The target is a bacterial HTH cro/C1-type domain-containing protein. Its site is mostly helical, with hydrophobic side chains bordered by charged ones.

Target sequence: MRKVPYPHPGELLLEEFLKPIGITQYRLAKEIGVPQRRIGEIVTGTRAITVDTGLRLSRFFGMSEDFWIGLQMDYDATKAKDSLAKTLAKIKPWTLREVHSGTPASQSTEADGEDSASLEQLQTLQG

Starting antibody Fv: VH: QVQLVQSGAEVKKPGASVKVSCKAFGYTSTRYLSHWVRQAPGQGLEWVGWIILSYGAANYAQKFQGRVTMTRDTSISTAYMELSRLRSDDTAVYYCARPEKDEPGLGIWGQGTMVTVSS VL: DIQMTQSPSSVSASVGDRVTIACRASESIFDVLNWYQQRPGKAPQLLIYAASTLQSGVPSRFSGSGSGTDFTLTINSLQPEDFATYYCQQMLRPPLTFGGGTKLEIK

The predicted pose of the binder on its target:
């Protein structure tokens, strides 16, 4: 089954807010008091939405204060899980380890997670 | 073309809940919001809310806050709207709708689901 | 919330007539206004978005104008299939409110 894509919050901003409203990136940047370049980078996915920018966006669009911040956090967590999949799989849950072994197990932790390469993982892509 | 197909008509008693489904067929849209709009017999259109299909977050009109829950199952391309503590004035056709790719406005509508609340 | 007021609530007209429907927003919505047509027993269909842009496949006899708070839908040379109810909707900010509708009856 194909995974549902997880778009960068900037893509959501462009496709579901700016385009339907008909407000340019320049106009948005002016209205919320940020450099236009910042909005451009956010909508192209090369810049994350910071707390500062997220609060400004929420104020402008009349959304809850945590709307854009939460979207960015969810996106970052999902992307991190994809890139850390092997590392996370090696971490044994404390409760599950107790259930499976019946005694506390000694574990060696392999440092496999320093490679933070974004696998060519699919935003729309998962599979 | 993208099509939205909704679950069938429902008859409920006051105080019950109803859950309407909206399944999407075809893929060409980058739009992630699924909207719900209702229409009581002989009345106009009323926006109920929307849900972000990828994240599961929703925004509801204040009138429905606390009684409506919107969810989705991305594995089967289906959005849901559940309305609880039904009253007779909840009798309406419930529509799901989405923007068409790259165009503003709600260009794609389901066929509607009649929900009748009567004793 | 942004209130949308449509007028008239109904209008009767003959084939070939020009009909104008008004929609007013309680505050500026720039041009973030849509028009929908709903035929009896059918789901709404988008006609116009961004106040004046015709949806693909919509006949050129339909036009929209306005910005800010005052908007107009015009149907030139009315046809029998234009019998329907018409709604405006603002999409600037939730709740995404609709106007009360204008029922167009063909004589």
């Amino acid at each position: 089954m194909r995974k549902v894509p997880y778009p960068h919050p900037g893509e959501l901003l462009l496709e579901e807010f700016l385009k339907p409203i008909g407000i340019t990136q320049y106009r948005l940047a002016k209205e919320i008091g940020v450099p236009q370049r910042r909005i451009g980078e956010i909508v192209t996915g090369t810049r994350a939405i910071t707390v500062d920018t997220g609060l400004r966006l929420s104020r402008f669009f009349g959304m809850s204060e945590d709307f854009w911040i939460g979207l960015q956090m969810d996106y970052d967590a999902t992307k991190a899980k994809d890139s850390l999949a092997k590392t996370l799989a090696k971490i044994k849950p404390w409760t599950l380890r107790e259930v499976h072994s019946g005694t506390p197990a000694s574990q060696s932790t392999e440092a496999d997670g320093e490679d933070s390469a974004s696998l060519e993982q699919l935003q729309t892509l998962q599979g | 073309q993208v099509q939205l197909v909704q679950s069938g008509a429902e008859v409920k008693k006051p105080g019950a809940s109803v859950k309407v489904s909206c399944k999407a067929f075809g893929y060409t849209s980058t739009r992630y919001l699924s909207h719900w709009v209702r229409q009581a017999p002989g009345q106009g259109l009323e926006w109920v809310g929307w849900i972000i299909l990828s994240y599961g977050a929703a925004n509801y009109a204040q009138k429905f806050q606390g009684r409506v829950t919107m969810t989705r199952d991305t594995s089967i391309s289906t959005a849901y709207m559940e309305l609880s503590r039904l009253r007779s004035d909840d009798t309406a056709v419930y529509y799901c709708a989405r923007p068409e790719k790259d165009e503003p406005g709600l260009g794609i509508w389901g066929q509607g689901t009649m929900v009748t609340v009567s004793s | 919330d942004i209130q949308m007021t449509q007028s008239p609530s109904s209008v009767s007209a003959s084939v070939g007539d020009r009909v104008t429907i008004a929609c007013r927003a309680s505050e500026s919505i720039f041009d973030v206004l849509n028009w929908y047509q709903q035929r009896p027993g059918k789901a709404p269909q988008l006609l116009i978005y961004a106040a004046s842009t015709l949806q693909s496949g919509v006949p050129s006899r339909f036009s929209g104008s306005g910005s800010g708070t005052d908007f107009t839908l015009t149907i030139n040379s009315l046809q029998p299939e234009d019998f329907a109810t018409y709604y405006c909707q603002q999409m600037l900010r939730p709740p995404l409110t609709f106007g009360g509708g204008t029922k167009l009856e063909i004589k």

Numbering is sequential along each chain. At the start, VH covers target L12, E16, M63, F67 and L71, while VL reaches target I21, I23, R27 and F61. All structures and binding effects here are computed, and only experiments could confirm them.

## Step 1: VH S54G and Y55D

Mutant VH S54G with Y55D; predicted target binding is greatly diminished. In the parent sequence, VH S54 only grazes the target, while VH Y55 hydrogen-bonds to the backbone of target P7 and rests against L71. The variant has no reliable pose. Losing the ring may matter, but the edits cannot be separated.

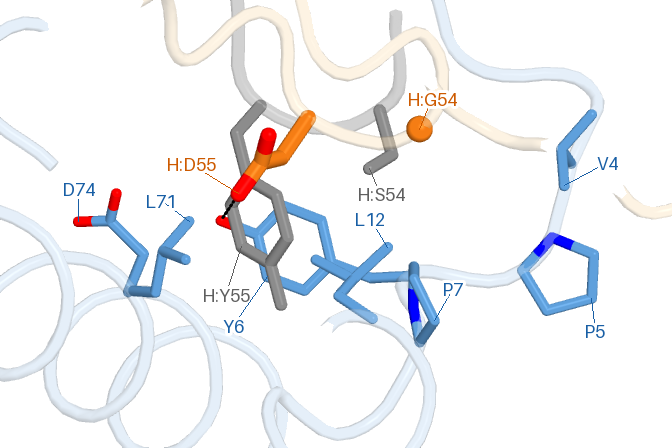
VH S54G and Y55D near target Y6, P7 and L71, with old side chains gray, new ones orange and target residues blue. Here and below, any dashes link polar atoms that lie close in one sampled model; a bond that most other predictions lack is treated as absent in the text.

## Step 2: VH Y55R

Scored VH Y55R. Predicted verdict: a large loss. The model cannot place this variant with confidence, so its contacts are unknown. In this parent sequence, arginine apparently cannot replace tyrosine against target P7 and L71.

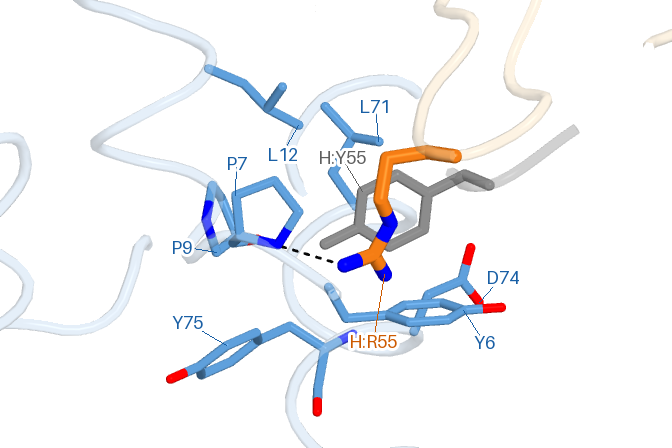
VH Y55R near target P7, L12, L71 and D74.

## Step 3: VL R93M and P94F

Here's what VL R93M with P94F does to this binder: it leaves predicted affinity about unchanged. VL M93 lies against target F61, as the arginine does. VL F94 keeps proline's contact with target M63 and adds F17 and F61, including a backbone hydrogen bond to the latter. The extra contacts bring no clear benefit, and the parent sequence stays.

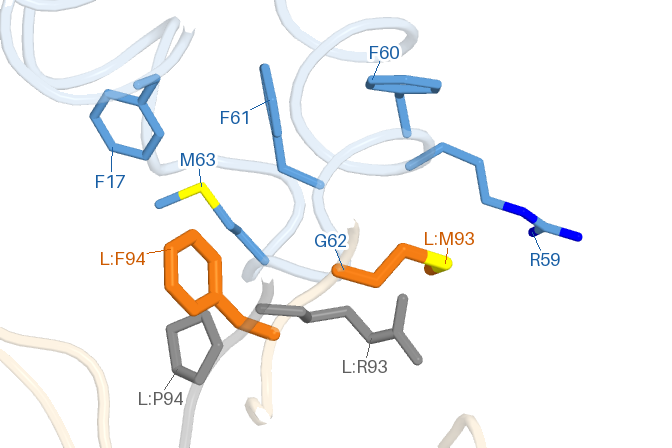
VL R93M and P94F near target F17, F61 and M63.

## Step 4: VH I52F and VL V32L

Under VH I52F and VL V32L, predicted affinity goes down. In the parent sequence, VH I52 meets target L12 and F67, and VL V32 meets target I21. The larger replacements may crowd these hydrophobic contacts, but there is no trustworthy pose to check.

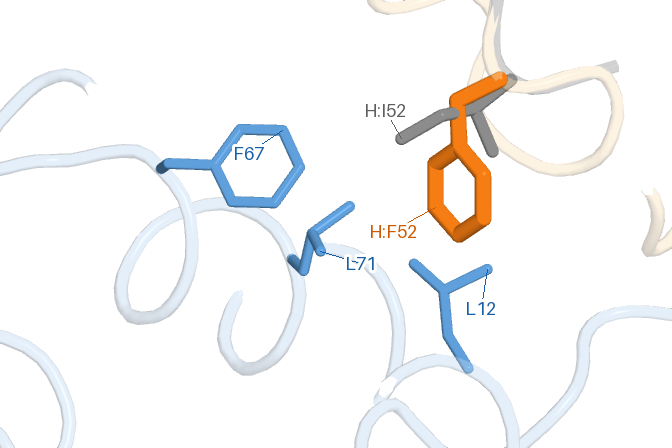
VH I52F laid onto the parent pose, near target L12, F67 and L71.

## Step 5: VH I52V and VL L96V

From what the model says, VH I52V with VL L96V likely enhances binding. VH position 52 trades target L12 and F67 for F17, while VL position 96 has no stable target contact before or after. Smaller side chains may let the Fv settle differently, though neither edit is tested alone. Both enter the parent sequence.

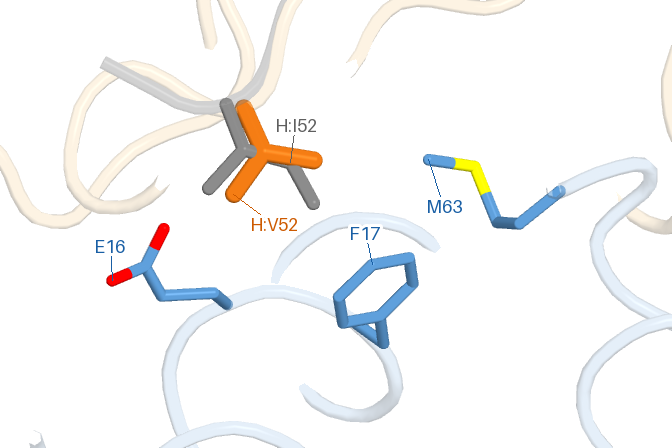
VH I52V near target E16, F17 and M63, with the old binder laid onto the new pose.

## Step 6: VH W50Y and VL V32S

Mutant VH W50Y with VL V32S; computed binding is sharply diminished. VH W50 lies against target F17 and M63. Tyrosine keeps M63 and hydrogen-bonds to the target F61 backbone, but loses F17. VL V32 contacts target I21 and I23, whereas serine only skims I21 and G22. Reduced hydrophobic burial at either position could explain the drop.

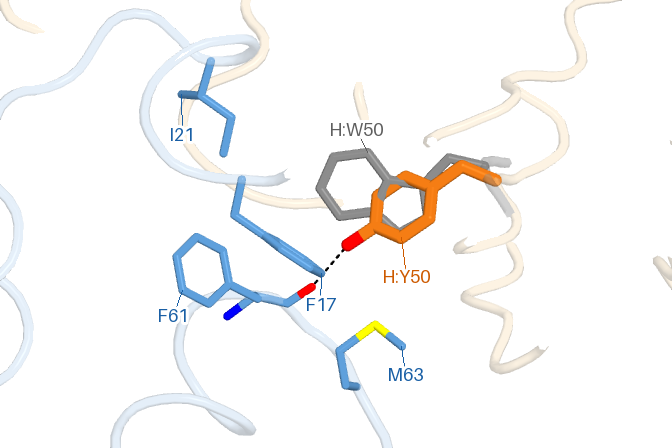
VH W50Y near target F17, F61 and M63.

## Step 7: VH W50M and Y55I

Scored VH W50M with Y55I. Predicted verdict: loss. VH M50 gives up target F17 and hardly reaches M63. VH I55 retains tyrosine's contacts with target F67 and L71 and adds L12. The missing indole is the likelier cause, though this pair does not isolate it.

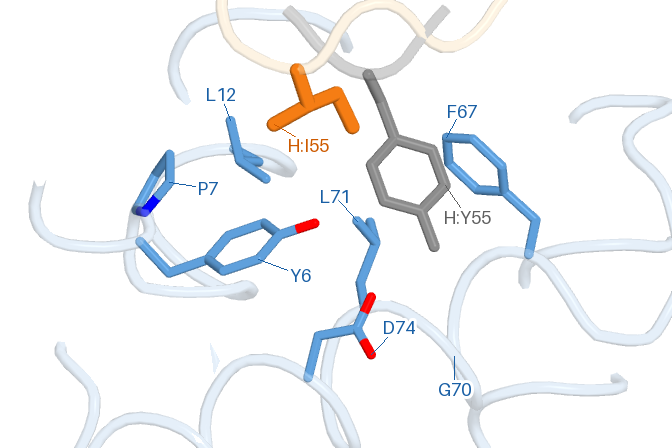
VH Y55I near target L12, F67 and L71.

## Step 8: VH Y55R and VL F30D

Here's what VH Y55R with VL F30D does: it raises predicted affinity. VH R55 keeps target F67 and L71, adds L12, hydrogen-bonds to Y6 and forms a salt bridge with D74. VL F30 rests on target R27 and E31, whereas aspartate pairs its charge with R27.

Elsewhere, VH W50 gains target I21 and F61, the VL S28 backbone hydrogen-bonds to target R27, and VH D102 loses its salt bridge to target K19. Both edits are carried forward. The contrast with step 2 suggests that arginine's effect depends on the accompanying edit or on the valines from step 5.

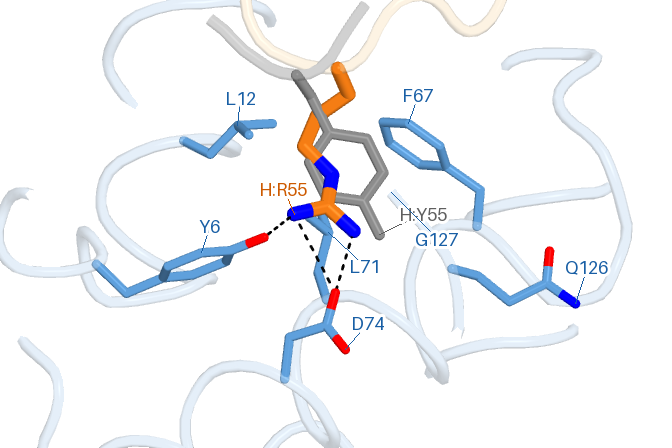
VH Y55R near target Y6, L12, F67, L71 and D74.

## Step 9: VL D30L

Under VL D30L, modelled affinity falls steeply. Leucine still touches target R27 but cannot form the salt bridge. VL S28 and L92 also lose target R27, and VH W50 loses target F61, suggesting a disturbance that spreads beyond the edited residue.

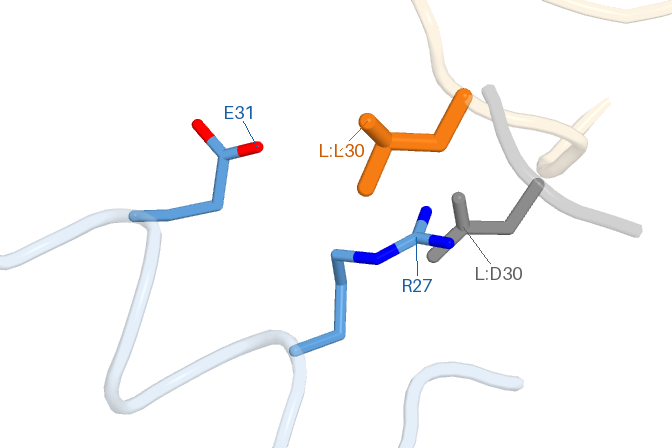
VL D30L near target R27 and E31.

## Step 10: VH V52E and VL R93E

From what the model says, VH V52E with VL R93E likely weakens binding greatly. In the parent sequence, VH V52 sits against target F17 and F67. VL R93, though close to the positive target R27, contacts target F60 and forms a salt bridge with E31. No dependable pose emerges for the variant. Burying one glutamate among aromatic rings and placing the other beside target E31 could both be costly.

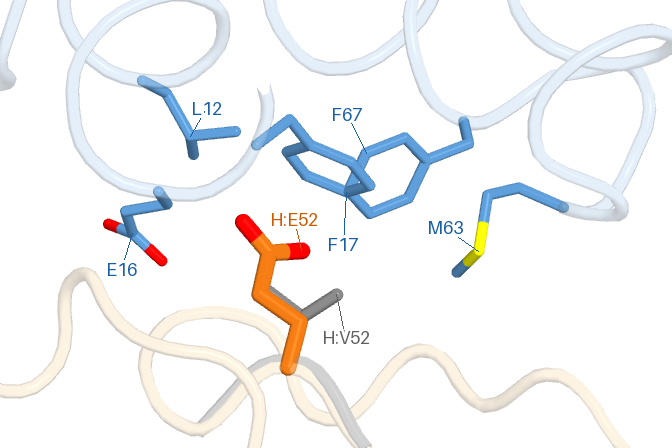
VH V52E laid onto the parent pose, near target E16, F17 and F67.

## Step 11: VL S28K and D30L

Mutant VL S28K with D30L; predicted binding is much diminished. VL position 28 loses its backbone hydrogen bond to target R27, and the lysine finds no lasting partner. VL L30 again touches target R27 without a salt bridge, while VL M91 and L92 lose target I21 and I23, respectively. Lysine does not rescue the leucine variant of step 9.

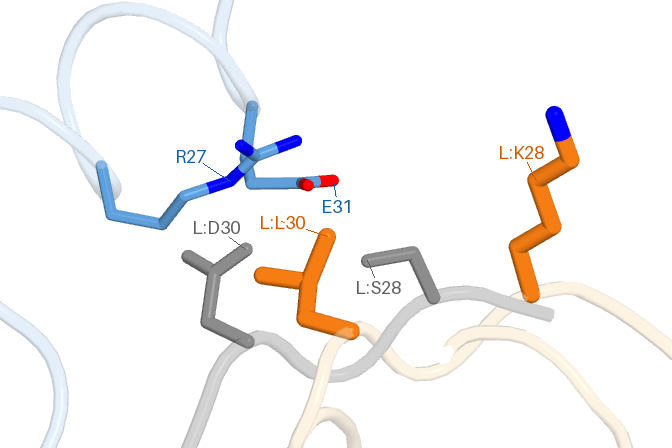
VL S28K and D30L near target R27 and E31.

## Step 12: VH P99A

Scored VH P99A. Predicted verdict: gain. Proline and alanine both rest against target P20, so the contacts do not explain the result. Removing proline's backbone constraint may let CDR-H3 fit more comfortably. The edit joins the parent sequence.

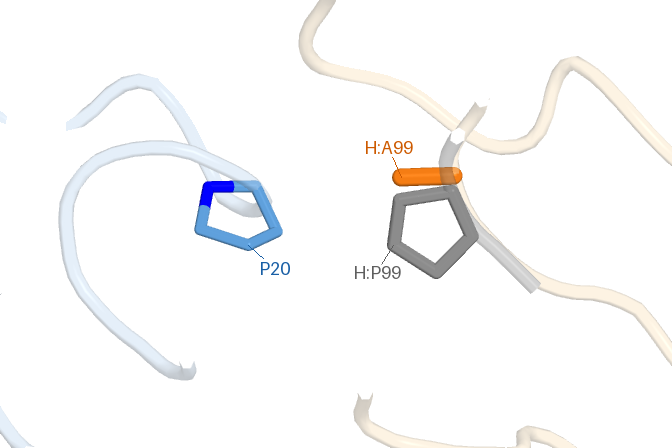
VH P99A beside target P20.

## Step 13: VL D30F

Here's what VL D30F does: it keeps predicted affinity roughly level. Phenylalanine contacts target R27 without the salt bridge, VL S28 loses its hydrogen bond to that arginine, and VL L92 loses target I23. A missing salt bridge alone therefore seems insufficient to explain step 9. An aromatic face may offer arginine a cation–π interaction that leucine cannot. The parent sequence keeps aspartate.

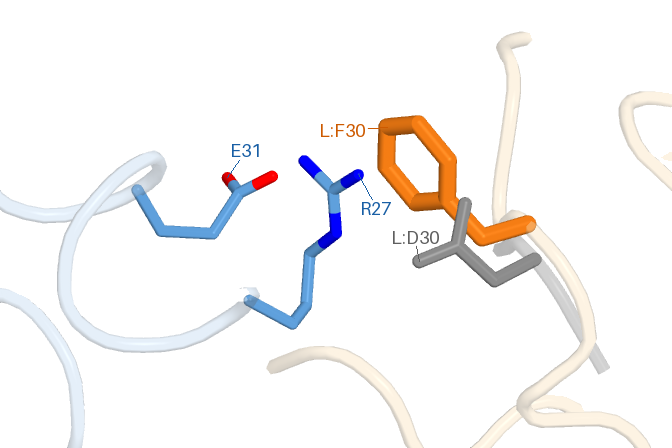
VL D30F near target R27 and E31.

## Step 14: VH P104N and VL I29P

Under VH P104N and VL I29P, expected affinity drops sharply. In the parent sequence, VH P104 lies on target G22 and VL I29 just brushes target R27. The variant's pose is uncertain. Removing one proline and introducing another may reshape either loop.

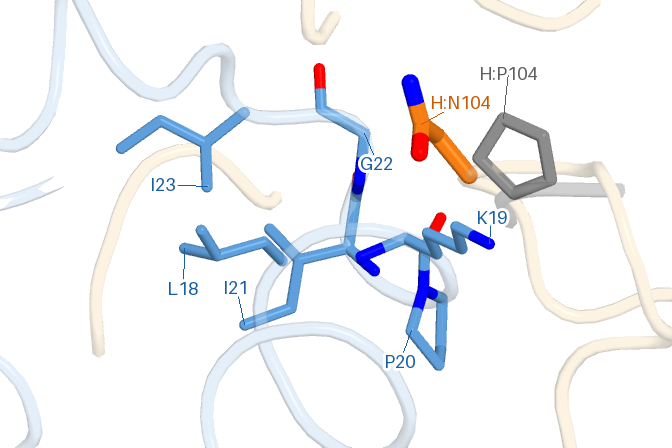
VH P104N laid onto the parent pose, near target P20, I21 and G22.

## What this target wants

The best design comes from step 12 and is predicted to bind far better than the start. It carries VH I52V, Y55R and P99A with VL F30D and L96V.

Final sequence: VH: QVQLVQSGAEVKKPGASVKVSCKAFGYTSTRYLSHWVRQAPGQGLEWVGWIVLSRGAANYAQKFQGRVTMTRDTSISTAYMELSRLRSDDTAVYYCARAEKDEPGLGIWGQGTMVTVSS VL: DIQMTQSPSSVSASVGDRVTIACRASESIDDVLNWYQQRPGKAPQLLIYAASTLQSGVPSRFSGSGSGTDFTLTINSLQPEDFATYYCQQMLRPPVTFGGGTKLEIK

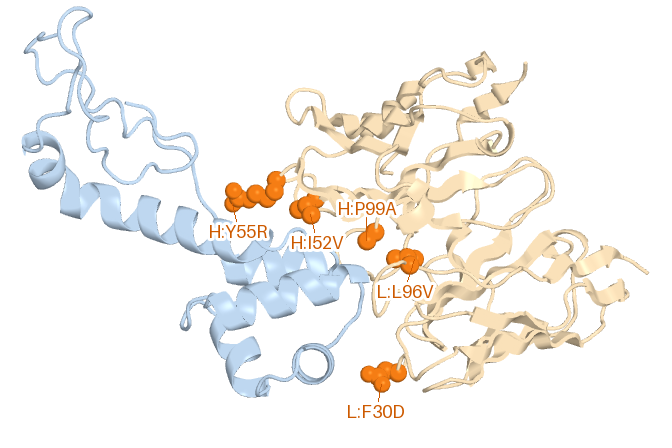
The final complex, with the target pale blue, the binder pale orange and side chains that differ from the start as orange spheres.

The predictions favor a hydrophobic center, with the broad ring of VH W50 over target F17, I21, F61 and M63, and compact VH V52 against target F17, M63 and F67. In this setting, the long side chain of VH R55 lies along target L12, F67 and L71. Beside target P20, alanine is preferred to proline at VH position 99.

At the rim, the favored design pairs opposite charges: VH R31 with target E11 and E16, VL R93 with target E31, and VL D30 with target R27, where phenylalanine does about as well.

The predictions argue against leucine at VL position 30 and against VH Y55R alone in the starting design. With less certainty, because the edits come in pairs, they also disfavor replacing VH W50, putting bulk or negative charge at VH position 52, changing VL V32 to serine or leucine, and combining VH P104N with VL I29P.